User: What is the target, and where does the binder sit on it?

Expert: The target is CpmJ, a protein from Enterobacteriaceae. The site combines hydrophobic side chains on strands and loops with loop stretches rich in serine and glycine. All structures and binding effects here are computational estimates, unchecked by experiment.

User: The target sequence is: MLTAALLSFPALSLASTRIHINQGLNSIDLNGDGVPDAVFFAIYDNNTSHPSETLSIFIRQKNTWFIVPVPDDDGFTWTDLKLSASALRVGGIELHRYKGQVYLVRAVKYAGSDGSGDFTDKLRVKFSRFRLEESNSDPGTSVFFWAPAGVYLTARAVDDVDEAFKTINMEEFR

The starting minibinder, 65 residues long, is: GPIEEAIARAERQISEAIRESKKQGLTKEEFRERALEILARAREEDGVSPNDTRRILIIGLLMWD

Modelled complex:
Amino acid sequence: MLTAALLSFPALSLASTRIHINQGLNSIDLNGDGVPDAVFFAIYDNNTSHPSETLSIFIRQKNTWFIVPVPDDDGFTWTDLKLSASALRVGGIELHRYKGQVYLVRAVKYAGSDGSGDFTDKLRVKFSRFRLEESNSDPGTSVFFWAPAGVYLTARAVDDVDEAFKTINMEEFR
Amino acid sequence: GPIEEAIARAERQISEAIRESKKQGLTKEEFRERALEILARAREEDGVSPNDTRRILIIGLLMWD
């Protein structure tokens, strides 16, 4: 009597889930407090062929909205980069749910330590992951902020960072 | 059009500047200075907006790392 082995890949289905973001306002509980927060997807239209995609992120707490700044003095709005001539996305952003936590992931094509890569070449992608945190802040620091939550570099080179996102592995972040 | 071409040129120049700066053994800060000069010319000579040059700079610095 031949017994069929159960073959299952539940780990792939449980690795992480990309949060789908619609144009405009998205109500999402980002910090796990049961109160919906806001992610605003908007287009920066500069009258070219390949407008940029942006995300602005706001936490609702005690009847007040707080904007969450982008790390490293990069303002208040996350932006991608699609090349003007080819529409290749050399930098991009996604929200993912992983083990009950919401993460923001930034992907950027990596030029290599020797700088051999060009924006239009196939390059490995560096993922940077961020976790939303709240601090008991000193004056001058943001109460809500994106804390670094690991990085990793893909094994494969790609033209467009969206290809790298298809195989993102949340277990690789260090 | 002419502005879209100018943006594409600035993108290529930043990509080339990463390559040349790393080849020369420059620091990230030395690359930043070169990038700022390239992007200032894109604004002053080609009319590229500050928003577009800021976006190109940010990605260039991230690619360097």
């Amino acid at each position: 009597m031949l017994t069929a082995a159960l073959l299952s890949f539940p780990a792939l289905s449980l690795a992480s889930t990309r949060i789908h973001i619609n144009q405009g306002l998205n109500s999402i509980d980002l910090n796990g407090d049961g109160v919906p927060d806001a992610v605003f997807f908007a287009i920066y239209d500069n009258n070219t062929s390949h407008p940029s995609e942006t995300l602005s992120i706001f936490i609702r707490q005690k009847n007040t909205w707080f904007i969450v700044p982008v790390p490293d003095d990069d303002g208040f709005t996350w932006t991608d980069l699609k090349l003007s001539a080819s529409a290749l996305r050399v930098g991009g952003i996604e929200l993912h749910r992983y083990k009950g936590q919401v993460y923001l992931v930034r992907a950027v094509k990596y030029a290599g330590s020797d700088g051999s890569g060009d924006f239009t070449d196939k390059l490995r992608v560096k993922f940077s992951r961020f976790r939303l945190e709240e601090s008991n802040s000193d004056p001058g620091t943001s109460v809500f902020f994106w804390a670094p939550a690991g990085v990793y570099l893909t094994a494969r080179a790609v033209d467009d960072v969206d290809e790298a996102f298809k195989t993102i592995n949340m277990e690789e972040f260090r | 059009g002419p502005i879209e071409e100018a943006i594409a040129r600035a993108e290529r120049q930043i990509s080339e500047a990463i390559r040349e700066s790393k080849k020369q053994g420059l620091t990230k800060e030395e690359f930043r200075e070169r990038a700022l000069e390239i992007l200032a010319r894109a604004r002053e000579e080609d009319g590229v907006s500050p928003n577009d040059t800021r976006r190109i700079l940010i990605i260039g610095l991230l690619m360097w790392d």

Call the best design so far the template. What does isoleucine in place of the binder's Met63 do?

Expert: Predicted affinity rises, and this mutant becomes the template. On helix 3, methionine touches target Val108, Lys109, Ala111 and Phe119, with a backbone hydrogen bond to Ala111. Isoleucine keeps Lys109 and Phe119, while contacts appear elsewhere, including a hydrogen bond from binder Asp52 to target Ser49. The shorter side chain may let the binder settle better.

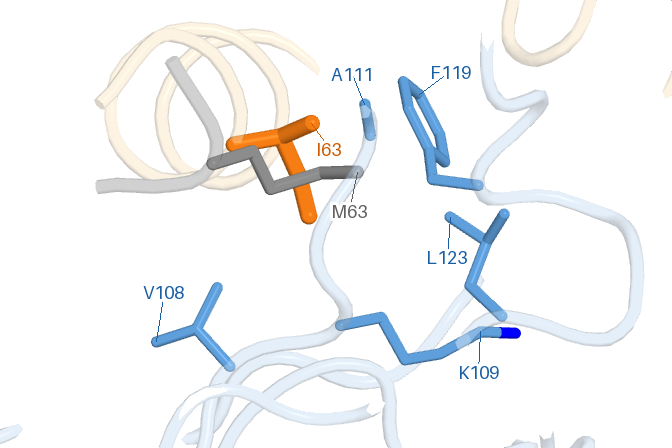
Isoleucine (orange) in place of Met63 (gray), with target Val108, Lys109, Ala111 and Phe119 in blue. Dashes in these pictures mark polar contacts in a single prediction; the text counts only contacts that most of the models share.

User: What about tyrosine in place of Asp52, with phenylalanine in place of Ile59?

Expert: The pair is expected to hurt, so the template stands. Tyrosine loses aspartate's hydrogen bonds to target Ser49 and Ser84. Phenylalanine keeps target Leu81 but leaves Leu83, Val90 and Phe119 for other neighbors. The binder shifts, perhaps to accommodate the rings on helix 3.

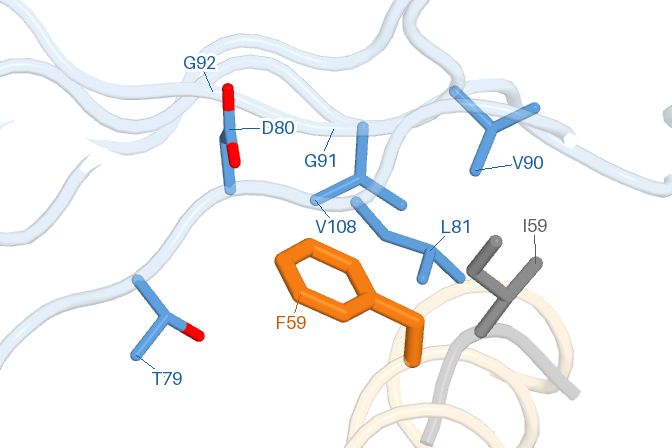
Phenylalanine in place of Ile59, near target Thr79, Leu81, Val90 and Val108.

User: Leucine in place of Ile7, and tyrosine in place of Glu11?

Expert: Predicted affinity falls sharply. On helix 1, position 7 lets go of target Ser84 and Ala85. Tyrosine reaches target Phe119 but loses glutamate's hydrogen bonds to the Ser84 and Ala85 backbone. Either mutation could be responsible.

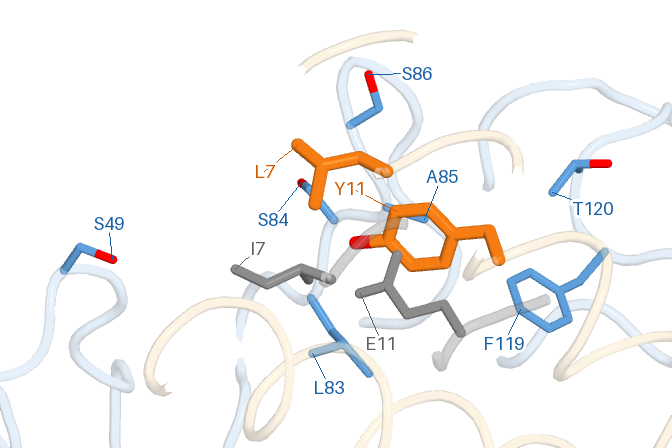
Leucine in place of Ile7 and tyrosine in place of Glu11, near target Ser84, Ala85 and Phe119.

User: And glutamate in place of Asp65?

Expert: The predicted effect is negative. Neither residue at the binder's tail holds a lasting contact with the target, so the contacts leave this unexplained.

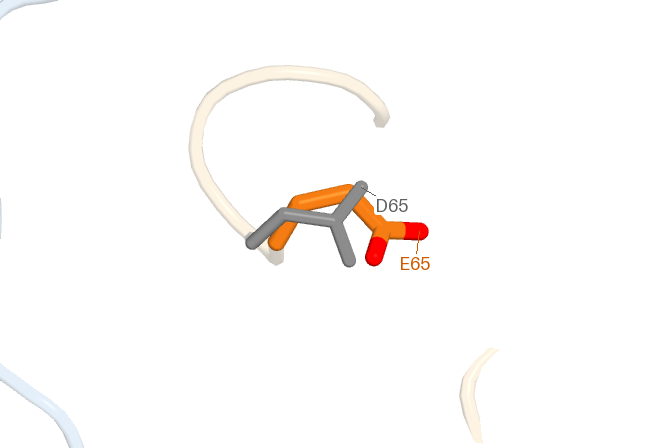
Glutamate in place of Asp65, with no target residue close enough to draw.

User: How about leucine in place of Ala17, with valine in place of Leu62?

Expert: Together they are expected to enhance affinity, and both join the template. Position 17 on helix 1 stays off the target, and valine on helix 3 meets target Leu81 and Val108 just as leucine does. The contacts offer no explanation, though better packing within the binder is possible.

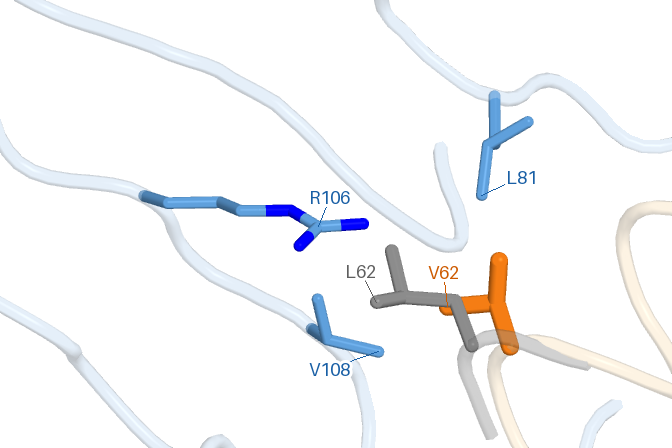
Valine in place of Leu62, beside target Leu81, Arg106 and Val108.

User: Isoleucine in place of Ser15, plus tryptophan in place of Ile63?

Expert: This is predicted to be severely damaging, and the mutant cannot be placed reliably on the target. In the template, Ser15 hydrogen-bonds to target Asp118 and the Phe119 backbone, while Ile63 nestles against target Val90, Lys109 and Phe119. Losing the hydroxyl, adding a bulky ring, or both may spoil that fit.

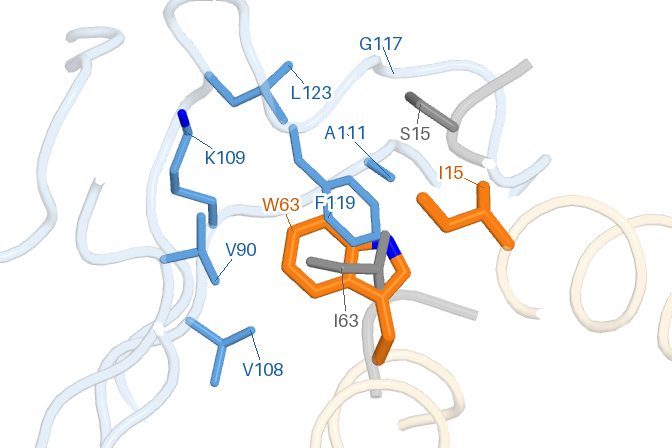
Isoleucine in place of Ser15 and tryptophan in place of Ile63, near target Val90, Lys109 and Phe119.

User: What of lysine in place of Arg12, with aspartate in place of Asn51?

Expert: They are predicted to be tolerated, with little change, and the template stays. Position 12 exchanges contact with target Thr120 for a salt bridge to Asp118. Position 51 gives up a hydrogen bond to the target's Asn46 backbone and touches Thr48. Gain and loss may cancel.

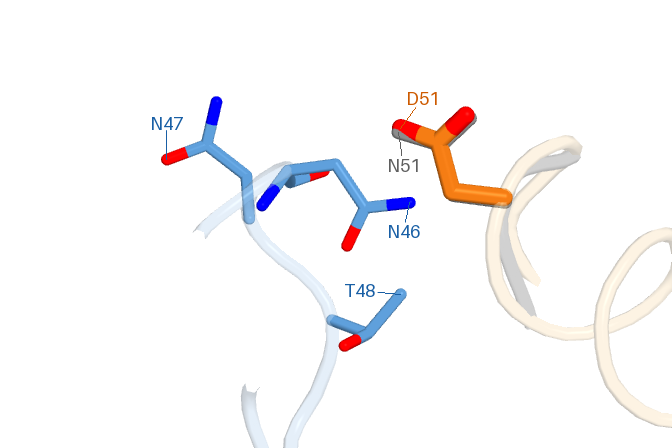
Aspartate in place of Asn51, beside target Asn46, Asn47 and Thr48.

User: Leucine in place of Ile7, now with serine in place of Arg19?

Expert: This pair is predicted to be advantageous, and both are carried forward. Leucine here keeps isoleucine's contacts with target Ser84 and Ala85. Further along helix 1, arginine rests on target Gly115 and Ser116, whereas serine only grazes that loop. Neither mutation can be credited alone, but tyrosine at 11 now looks the likelier cause of the earlier drop with Leu7.

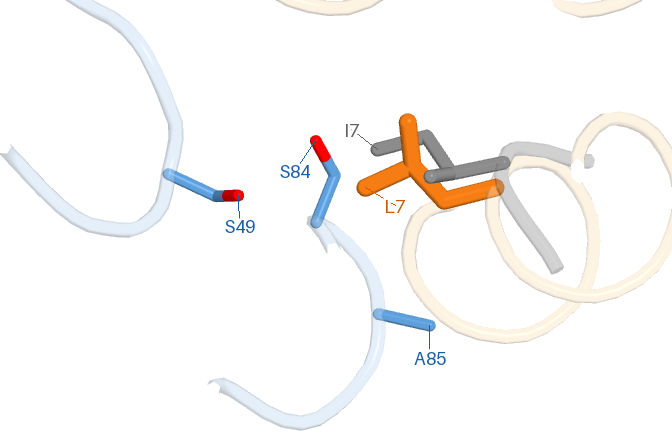
Leucine in place of Ile7, near target Ser49, Ser84 and Ala85.

User: What does glutamate in place of Lys22 do?

Expert: It is expected to reduce affinity greatly. Lysine on helix 1 hydrogen-bonds to the target's Ser113 backbone and lies against Asp114. Glutamate merely touches Ser113, and contacts elsewhere are lost. It cannot donate that hydrogen bond, and Asp114 probably repels it.

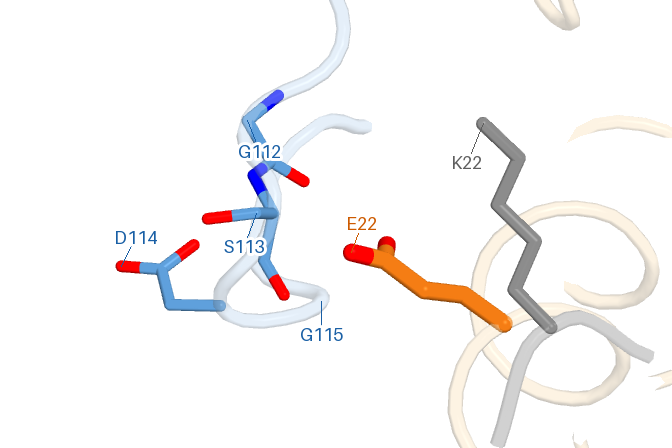
Glutamate in place of Lys22, beside target Gly112, Ser113, Asp114 and Gly115.

User: Alanine in place of Glu11, with leucine in place of Ile56?

Expert: The predicted effect is strongly negative. Alanine touches target Phe119, but the hydrogen bonds to Ser84 and Ala85 vanish and the binder shifts. Position 56 on helix 3 loses only a faint contact with target Ser84, so the missing glutamate probably matters more.

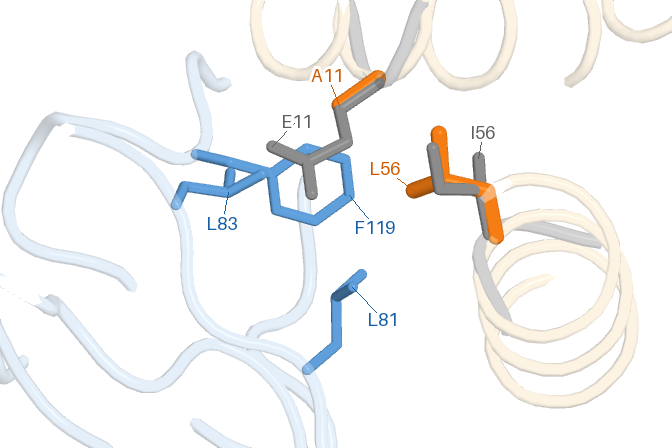
Alanine in place of Glu11 and leucine in place of Ile56, near target Leu81, Leu83 and Phe119, with the template overlaid on the mutant's pose.

User: And isoleucine in place of Arg12, with methionine in place of Ile63?

Expert: Predicted affinity falls. Arginine brushes target Asp118 and Thr120, and its replacement settles on Thr120. Methionine keeps the same target partners as Ile63. The contacts explain little, although the result agrees with the earlier preference for isoleucine at 63.

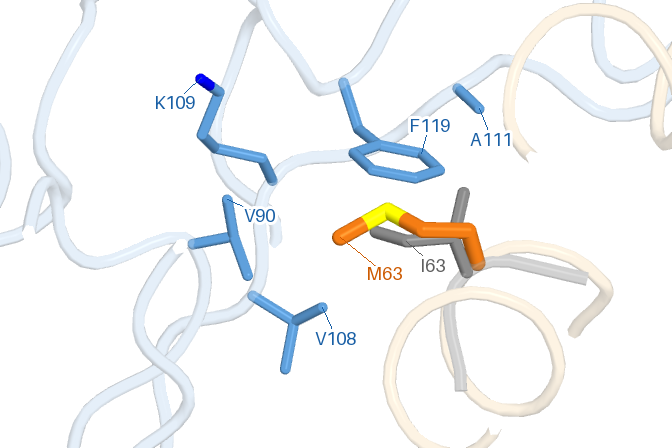
Methionine in place of Ile63, among target Val90, Lys109 and Phe119.

User: Leucine in place of Glu11, and phenylalanine in place of Ser19?

Expert: These are expected to hurt badly, and no dependable bound arrangement emerges. Leucine cannot make glutamate's hydrogen bonds to the target backbone, a plausible cause, though the ring at 19 may contribute.

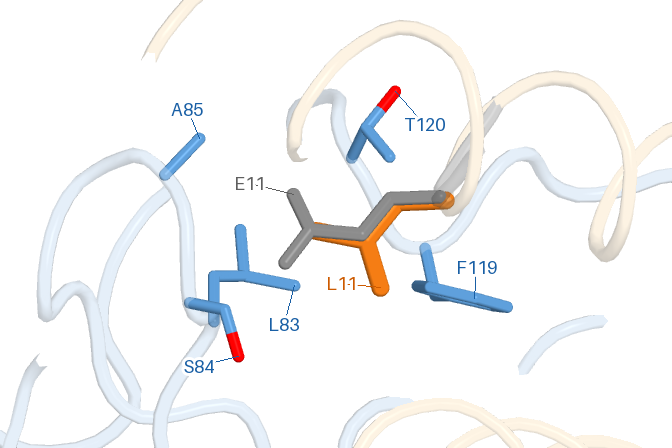
Leucine in place of Glu11, overlaid on the template's pose near target Leu83, Ser84 and Ala85.

User: How about methionine in place of Asn51, with asparagine in place of Asp52?

Expert: Predicted affinity falls steeply. Methionine still touches target Asn46 but loses the hydrogen bond to its backbone. Asparagine keeps the bonds to target Ser49 but not Ser84, and binder Ile59 leaves target Leu81. Since losing the Asn46 bond is tolerated in the Asp51 mutant, suspicion leans toward position 52.

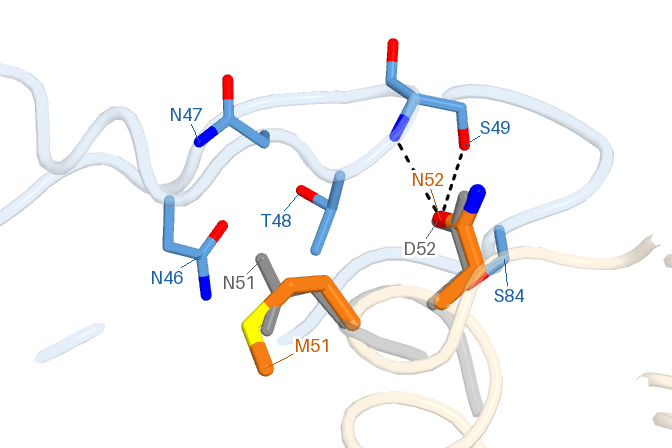
Methionine in place of Asn51 and asparagine in place of Asp52, near target Asn46, Ser49 and Ser84.

User: Valine in place of Ile18, plus proline in place of Lys22?

Expert: The combination is predicted to be highly damaging. Valine keeps target Phe119 but loses Gly115. Proline touches Gly115 instead of holding target Ser113 and Asp114, and may distort helix 1. New hydrogen bonds from binder Ser19 to that loop's backbone apparently cannot compensate.

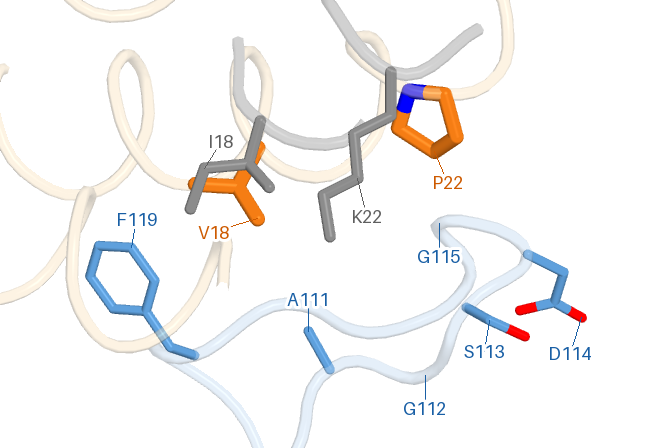
Valine in place of Ile18 and proline in place of Lys22, near target Ser113, Asp114, Gly115 and Phe119.

User: What about asparagine in place of Arg12, with threonine in place of Ile59?

Expert: They are expected to reduce affinity substantially. Asparagine gains a hydrogen bond to target Thr120, but threonine loses target Leu81 and Leu83, keeping only Phe119. Binder Glu11 and Asp52 also lose hydrogen bonding. A small polar residue probably suits this hydrophobic patch poorly.

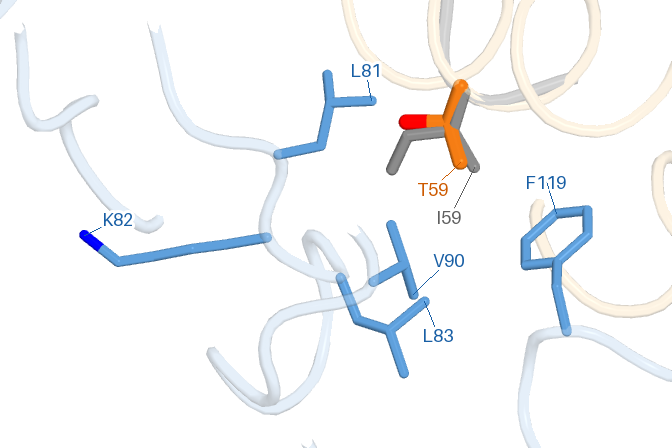
Threonine in place of Ile59, among target Leu81, Leu83, Val90 and Phe119.

User: Phenylalanine in place of Glu11, and glutamate in place of Val62?

Expert: The predicted effect is very negative, leaving the binder's placement uncertain. Phenylalanine removes the carboxylate that holds target Ser84 and Ala85, while glutamate would bring charge against hydrophobic target Leu81 and Val108. Either could be costly.

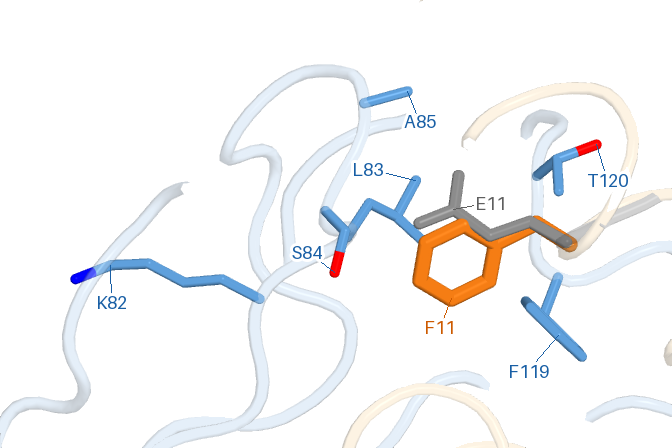
Phenylalanine in place of Glu11, overlaid on the template's pose near target Leu83, Ser84 and Ala85.

User: Leucine in place of Arg55, with methionine in place of Ile63?

Expert: Predicted affinity falls a long way, with no trustworthy model of the complex. Arg55 on helix 3 hydrogen-bonds to target Thr48 and the backbones of His50 and Lys82, a bridge leucine cannot form. The earlier return to Met63 accompanies a smaller drop, so losing arginine probably does most of the harm.

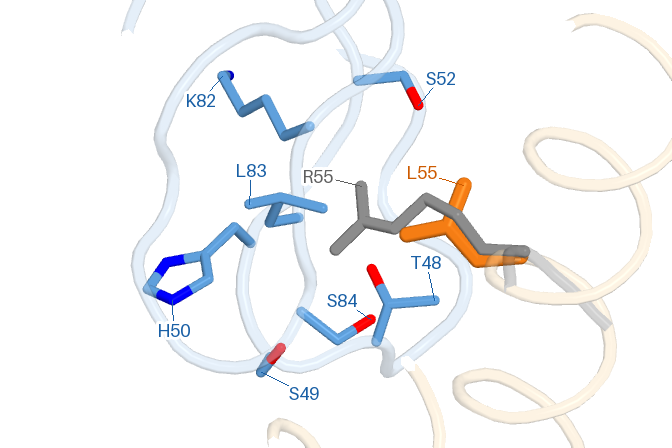
Leucine in place of Arg55, overlaid on the template's pose near target Thr48, His50 and Lys82.

User: Which design comes out best?

Expert: The best carries leucine in place of Ile7, leucine in place of Ala17, serine in place of Arg19, valine in place of Leu62 and isoleucine in place of Met63. Its predicted affinity is far above the starting design's, and its interface is modeled with confidence.

Its sequence is: GPIEEALARAERQISELISESKKQGLTKEEFRERALEILARAREEDGVSPNDTRRILIIGLVIWD

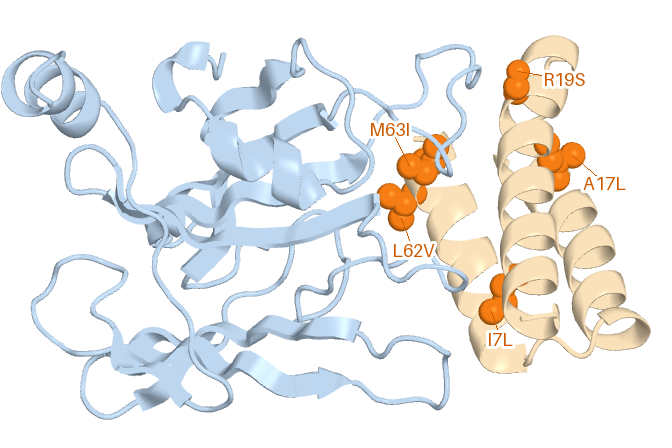
The final complex, with the target pale blue, the binder pale orange and the mutated side chains as orange spheres.

User: So what does this target want from a binder?

Expert: The predictions favor a hydrophobic center ringed by hydrogen bonds to the target's loops. On binder helix 3, branched aliphatic Ile59, Val62 and Ile63 cover target Leu81, Leu83, Val90, Val108 and Phe119. From helix 1, Ile14 and Ile18 also meet target Phe119, and Leu7 rests on target Ser84 and Ala85.

Around that center, they favor glutamate at 11 for the target's Ser84 and Ala85 backbone, serine at 15 for its Asp118 and Phe119, lysine at 22 for its Ser113 and Asp114, aspartate at 52 for its Ser49 and Ser84, and arginine at 55 to bridge its loops. Binder positions 12 and 51 appear to accept similar residues.

The predictions argue against hydrophobic replacements for those polar anchors, glutamate or proline at 22, and large rings or polar groups at the helix 3 center. Most of these preferences are inferred from paired mutations; only isoleucine over methionine at 63 and lysine over glutamate at 22 rest on single mutations.